Interviewer: The starting design is a nanobody against a phosphorylase from Leptospira.

Target: MLAFDPQLTLITGAFDGEIDLLRNHPKFPHVNPMGIGNLEQAIQTFAYLVKNPQIQQIVFLGSCGVYSWSEIKRNTIVSPNAVYSKELITALGLGKQLPMDPPFYLLQNDPMFADGICNAPSSITLQTMETPPDKIWQTFAFENLELFGLAKVADQFHIPVTAYLVVTNGVGPNGSFEWQTHWRESSNQLQNLFLL

Starting binder: QVQLVESGGGLVQAGGSLRLSCAASGRTDDIIIMGWFRQAPGKEREFVAAINVVVGITYYADSVKGRFTISRDNAKNTVYLQMNSLKPEDTAVYYCAATSKATHIRLERYYTYWGQGTQVTVSS

Computed backbone of the complex, before any changes:
């Protein structure tokens, strides 16, 4: 794993279960869930960074789905190197993508783990897509719901974000069931890497 | 079918610079990642750098960060590796590679197309 100073690092996730083994651990003074979804993650992380100006790095722990054109297997730990927020409805011509500047954020990925581009829409994709809707979608490997909001706030504070995600499911109609089945074990596996 | 042709290798003194080029031809529409691997004598082939040719995001091995820069010219279907502050340990055959996959960028087995390689020799 990438080296970091625990005294200067916020370790976060979407909800308590993603960071609960690390919470109250004497090694890690800054462990807090910052909310489910881009909006809540952004609001809570912003507030935390205002109150804790010593924070120089953010580590995100969570889960992700994989798109069908990705060859990454369930239970793989990944560290994305970039995050977008693209909605399937815009790819289907049912909505217009808002102009974003920048359109994505770079992450400080850990090269020990599989890399790739994460897409963080505001809603869970329930449709299996056999082929990507366009070439930008073809570059996406993972789906998460928080990393874009987190990265946007971190960019405002000039703080690098390293994300570690465990693949719990494929993106599609069974994704939420697969996540429900696997998330607890996958989260424990991921968090335990920090306690070694 | 994709063909990759490297150029720009050669002999250079330590501290010097070289620029490698890799031109892709054939059915290039499906290429998502182009990159460079290298193999020194008696060693396994290792990842050097890659670029996502669709969105421009770059990837580097730790051993070359800050010294090497990968870039692209999509009009020419060409990627470049600018190698600065060269060291004797950079001596290797450099291979261009390409893939339609957007994951496992650092793992050679995930690359479908390979160039023939170009020798880079850095003298002390």

Numbering each chain sequentially, how does the binder sit?

Designer: The complexes are computer models, so every structure and outcome here is predicted rather than measured. CDR1 and CDR2 meet the target helix carrying K135, Q138 and T139, and CDR2 also reaches target N81, F104, L106 and I117. CDR3 forms salt bridges with target E71 and D115. Each step mutates the parent, the best design so far.

Interviewer: What about D to E at position 30 with T to R at position 103?

Designer: D30 grazes target K135 and Q138, and T103 rests on target I72. The predicted loss is large. No reliable pose emerges, so crowding by the long arginine is only a guess.

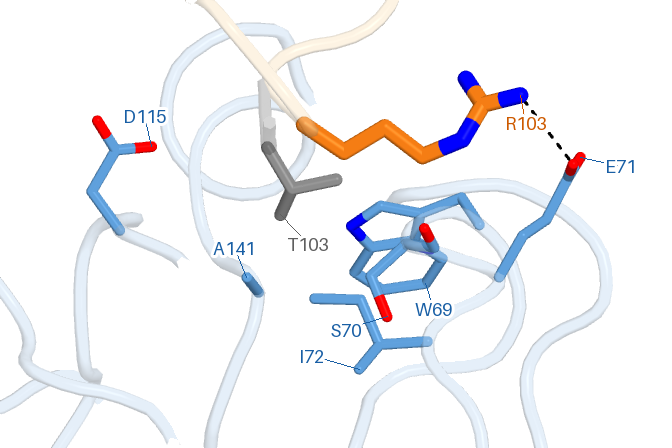
T to R at position 103 near target I72 and D115, with the old side chain gray, the new orange and target residues blue. These views use one predicted model apiece and draw its polar contacts as dashes; the text goes by what most predictions agree on, which may be fewer bonds.

Interviewer: And I to L at position 57, T to A at 103 and I to P at 105?

Designer: I57 touches target F104, L106 and I117, T103 touches target I72, and I105 target D115. The calculation disfavors this step. Those contacts persist except with L106, so a looser hydrophobic fit, or proline constraining CDR3, may outweigh contacts gained elsewhere.

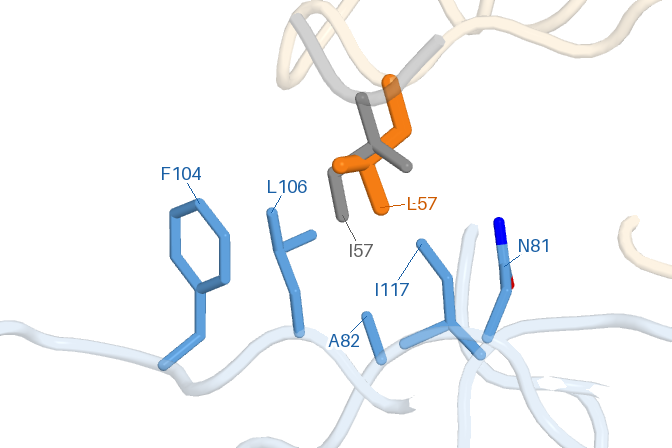
I to L at position 57, with target F104, L106 and I117.

Interviewer: V to I at position 55, Y to P at 59 and K to P at 101?

Designer: V55 skims target Y84 and I117, Y59 hydrogen-bonds to target N81, and K101 pairs with target E71. Predicted affinity is lower. I55 fits closer, but neither proline holds a contact, and binder R106 loses its salt bridge. The missing polar interactions probably matter.

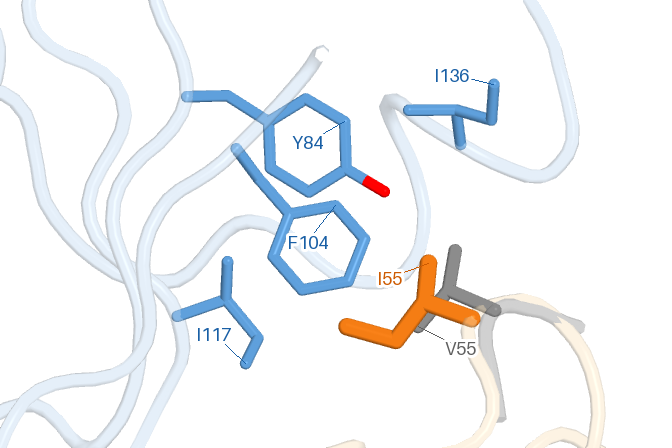
V to I at position 55, with target Y84 and I117.

Interviewer: Take I to T at position 32, A to D at 102 and I to V at 105.

Designer: The original residues lie against target Q138, T139 and D115, respectively. The step is predicted to destabilize the complex greatly. There is no dependable pose, though burying aspartate's charge could be costly.

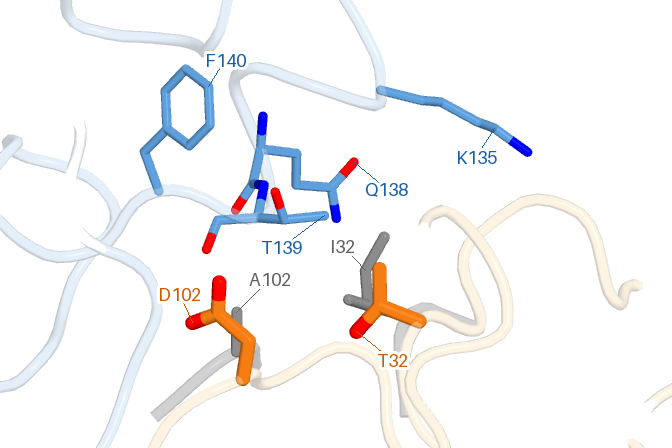
A to D at position 102 and I to T at 32, near target Q138 and T139.

Interviewer: How about V to I at position 55, K to M at 101 and R to S at 106?

Designer: V55 lightly touches target Y84 and I117, while K101 and R106 form the bridges to target E71 and D115. This is strongly disfavored by the calculation. The binder's placement becomes uncertain, plausibly because both acidic residues lose their positive partners.

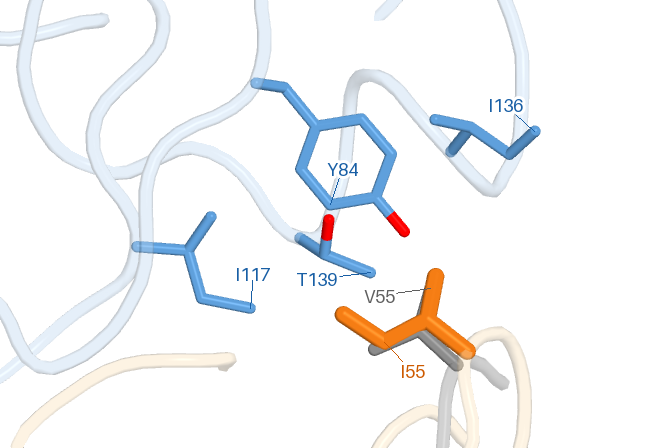
V to I at position 55, near target Y84, I117 and I136.

Interviewer: And V to I at position 55 with D to E at 29?

Designer: V55 has that same light contact, and D29 makes a backbone hydrogen bond with target K135. Predicted affinity is about unchanged, so the parent stays. E29 keeps the bond. I55 settles against target Y84 and I117 while binder I57 leaves I117, perhaps an even trade.

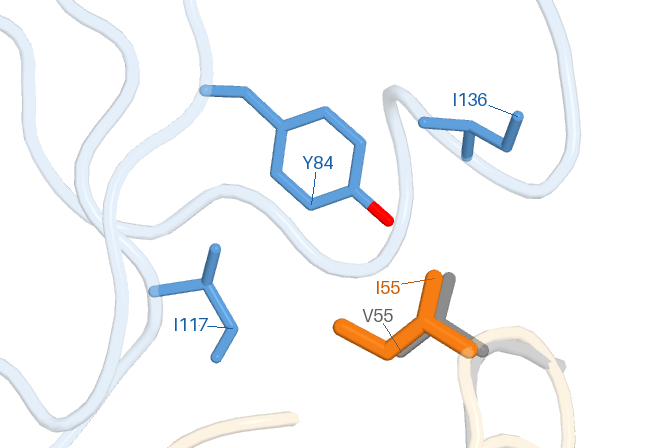
V to I at position 55, beside target Y84 and I117.

Interviewer: V to Q at position 54 and A to E at 102?

Designer: V54 nestles against target K135, I136 and T139, and A102 also meets T139. The variant is predicted to bind far more weakly. No trustworthy pose results; longer polar side chains may fit poorly against this helix.

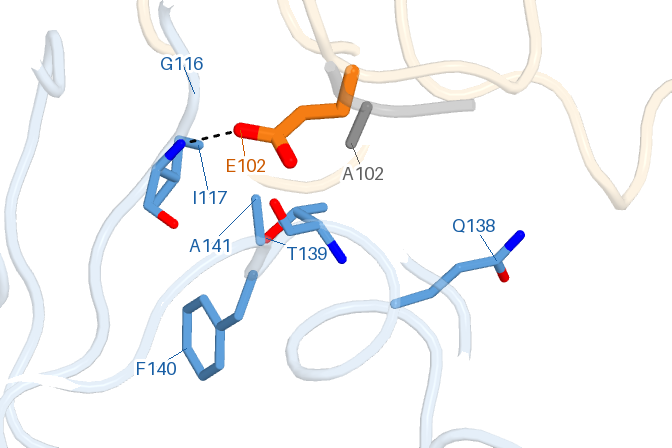
A to E at position 102, with target T139, F140 and A141.

Interviewer: What of I to P at position 32 and Y to N at 59?

Designer: I32 leans on target Q138, and Y59 hydrogen-bonds to target N81. The prediction is roughly level, and the parent remains. Both contacts fade, as does binder R106's bridge, but new ones with target Q138, T139 and A114 may compensate.

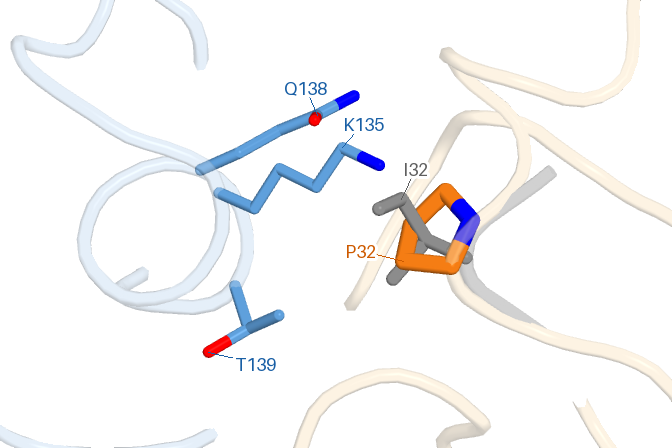
I to P at position 32, near target Q138 and T139.

Interviewer: N to T at position 52, K to L at 101 and R to N at 106?

Designer: N52 brushes target I117 and T139; the other two supply the salt bridges. It is a large predicted loss, without a reliable pose. Removing both positive charges is again a plausible cause.

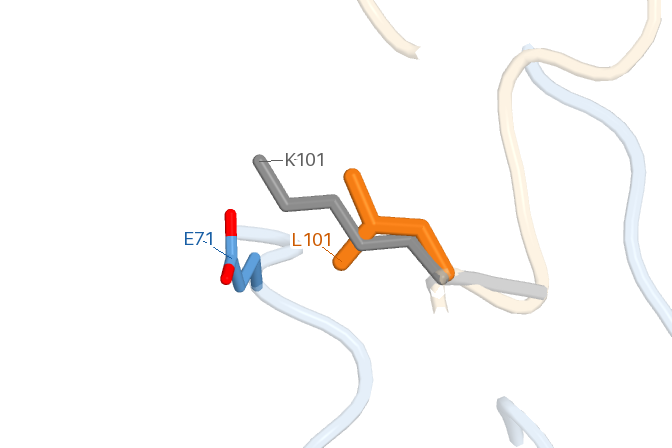
K to L at position 101, with target E71.

Interviewer: Consider S to V at position 100 and K to Y at 101.

Designer: S100 has a backbone hydrogen bond with target Q138, and K101 bridges to target E71. The pair is predicted to destabilize the complex. V100 loses the bond, and Y101 merely rests against E71, probably a poor substitute for charge pairing.

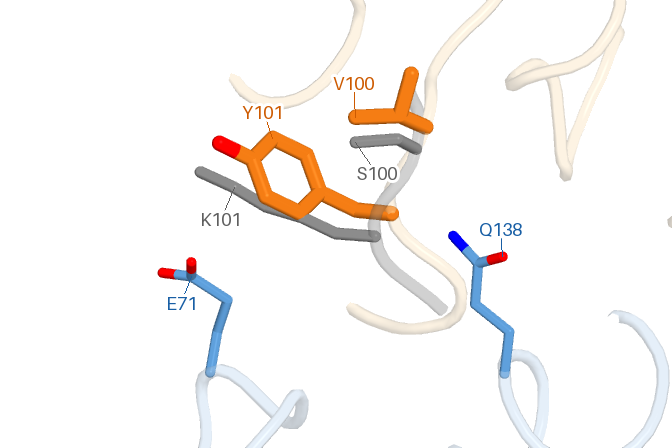
K to Y at position 101 and S to V at 100, with target E71 and Q138.

Interviewer: D to S at position 30 and A to P at 102?

Designer: D30 hardly reaches target K135 and Q138, and A102 sits on target T139. This design is predicted to bind more tightly and becomes the parent. S30 gains a backbone hydrogen bond with Q138, and P102 contacts target W69, S70, T139, F140 and A141. Its compact, uncharged ring may fill that pocket and steady CDR3, though neither mutation is tested alone.

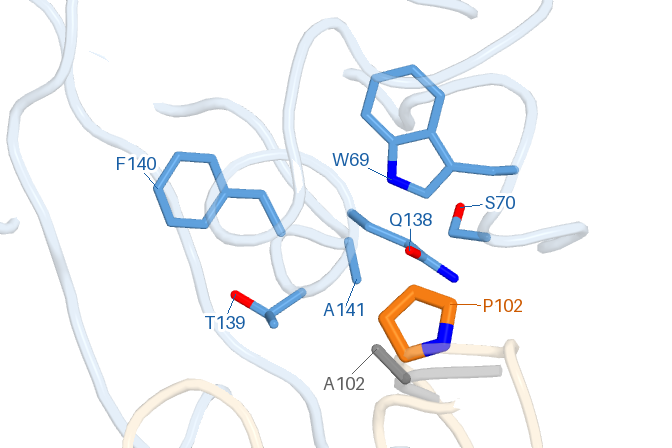
A to P at position 102, among target W69, S70, T139, F140 and A141.

Interviewer: From that parent, I to V at position 32 and K to L at 101?

Designer: I32 now covers target Q138 and T139, and K101 still pairs with target E71. Predicted affinity is lower. Both replacements keep their neighbors, but the salt bridge and backbone bonds with target K135 and Q138 disappear, which likely accounts for it.

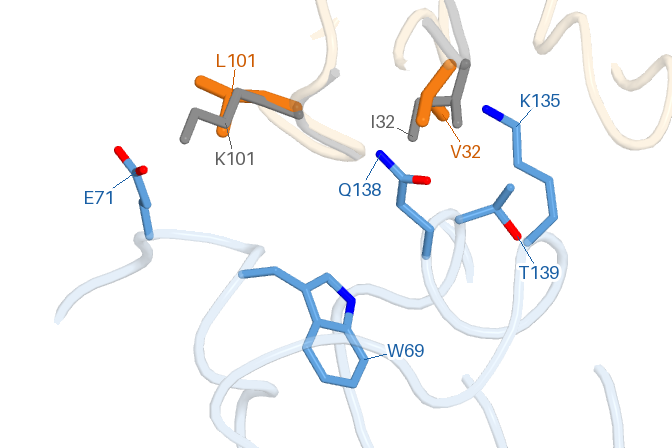
I to V at position 32 and K to L at 101, near target E71, Q138 and T139.

Interviewer: I to H at position 32, S to Y at 100 and R to K at 106?

Designer: I32 touches target Q138 and T139, S100 bonds with Q138, and R106 bridges to target D115. The calculation heavily disfavors this step. H32 stays in contact, but Y100 and K106 lose those polar links. Tyrosine may be too bulky and lysine too short.

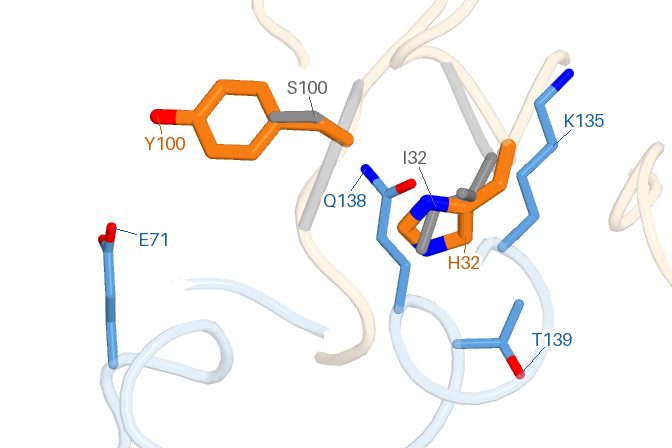
I to H at position 32 and S to Y at 100, with target E71, Q138 and T139.

Interviewer: And I to F at position 57 with Y to K at 59?

Designer: I57 lies on target F104, L106 and I117, and Y59 bonds to target N81. The result is a predicted loss. K59 hydrogen-bonds to target N109 instead, and F57 gives up F104 and L106, suggesting that the ring fits this patch poorly.

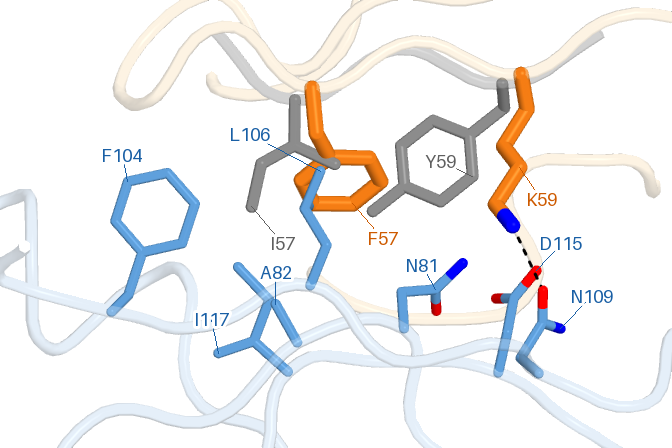
I to F at position 57 and Y to K at 59, near target N81, F104, N109 and I117.

Interviewer: I to L at position 57, T to A at 103 and Y to R at 110?

Designer: I57 covers that same patch. T103 touches target I72 and F142 and bonds to the target's S70 backbone, while Y110 has no lasting contact. The calculation favors this step, making it the parent. L57 and A103 touch less, but R110 hydrogen-bonds to the backbone of target S70 and E71. Binder H104 gains a backbone bond with target D115 as R106's bridge goes. The first two mutations appeared in a disfavored step, so arginine's long reach may be what helps, but no variant isolates it.

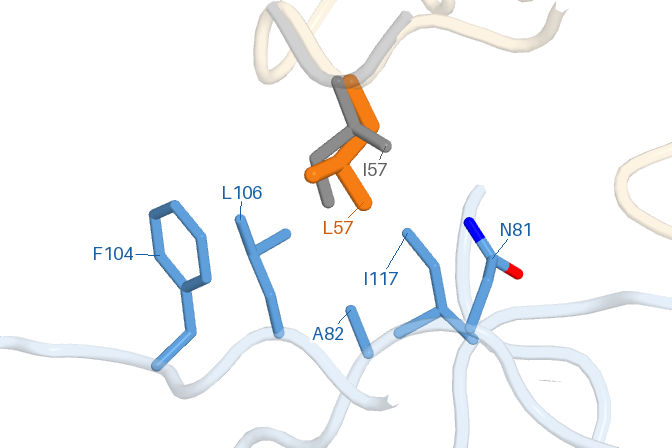
I to L at position 57, beside target F104, L106 and I117.

Interviewer: N to L at position 52 and R to D at 110?

Designer: N52 rests on target T139, and R110 holds the backbone of target S70 and E71. Predicted affinity is far lower. No clear pose remains, but aspartate cannot donate arginine's hydrogen bonds and may repel E71.

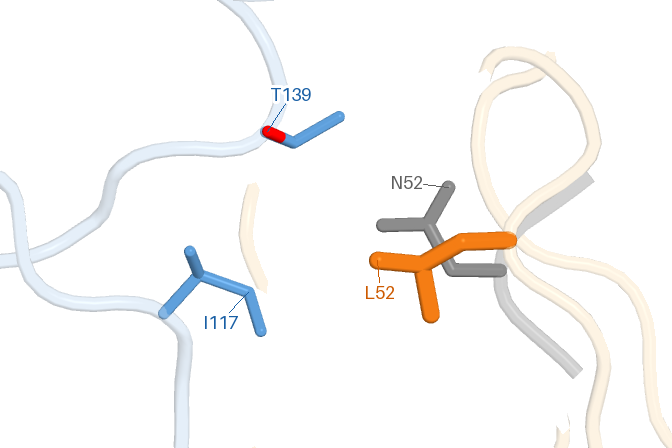
N to L at position 52, with target I117 and T139.

Interviewer: Which design comes out best overall?

Designer: The one carrying S30, L57, P102, A103 and R110. It has a confidently modeled interface and is predicted to bind far more tightly than the start.

Its sequence: QVQLVESGGGLVQAGGSLRLSCAASGRTDSIIIMGWFRQAPGKEREFVAAINVVVGLTYYADSVKGRFTISRDNAKNTVYLQMNSLKPEDTAVYYCAATSKPAHIRLERRYTYWGQGTQVTVSS

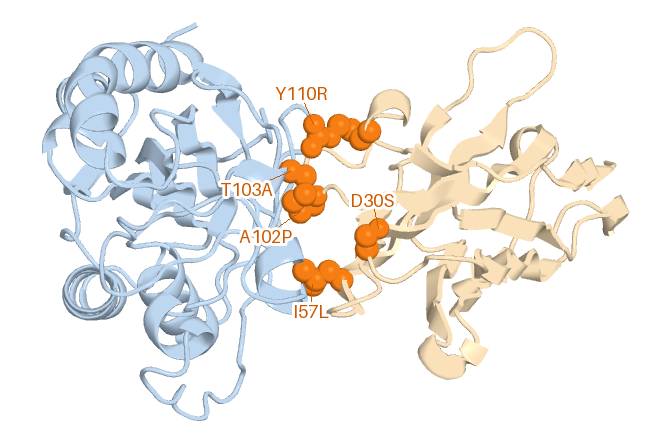
The final complex, target pale blue and binder pale orange, with side chains that differ from the start as orange spheres.

Interviewer: So what does this target want from a binder?

Designer: The predictions favor backbone hydrogen bonds with target K135, Q138 and D115, and compact nonpolar side chains, binder V54 and P102, around target T139. They favor leucine or isoleucine at binder position 57, against target F104 and I117. Near target E71 they favor positive residues, K101 for the salt bridge and R110 for backbone bonding. Binder R106's bridge looks less essential, since the best design lacks it.

The mutations came in groups, so individual blame is uncertain. Still, the predictions argue against acidic residues at binder positions 102 and 110, larger side chains at 100, and removing the charge at 101.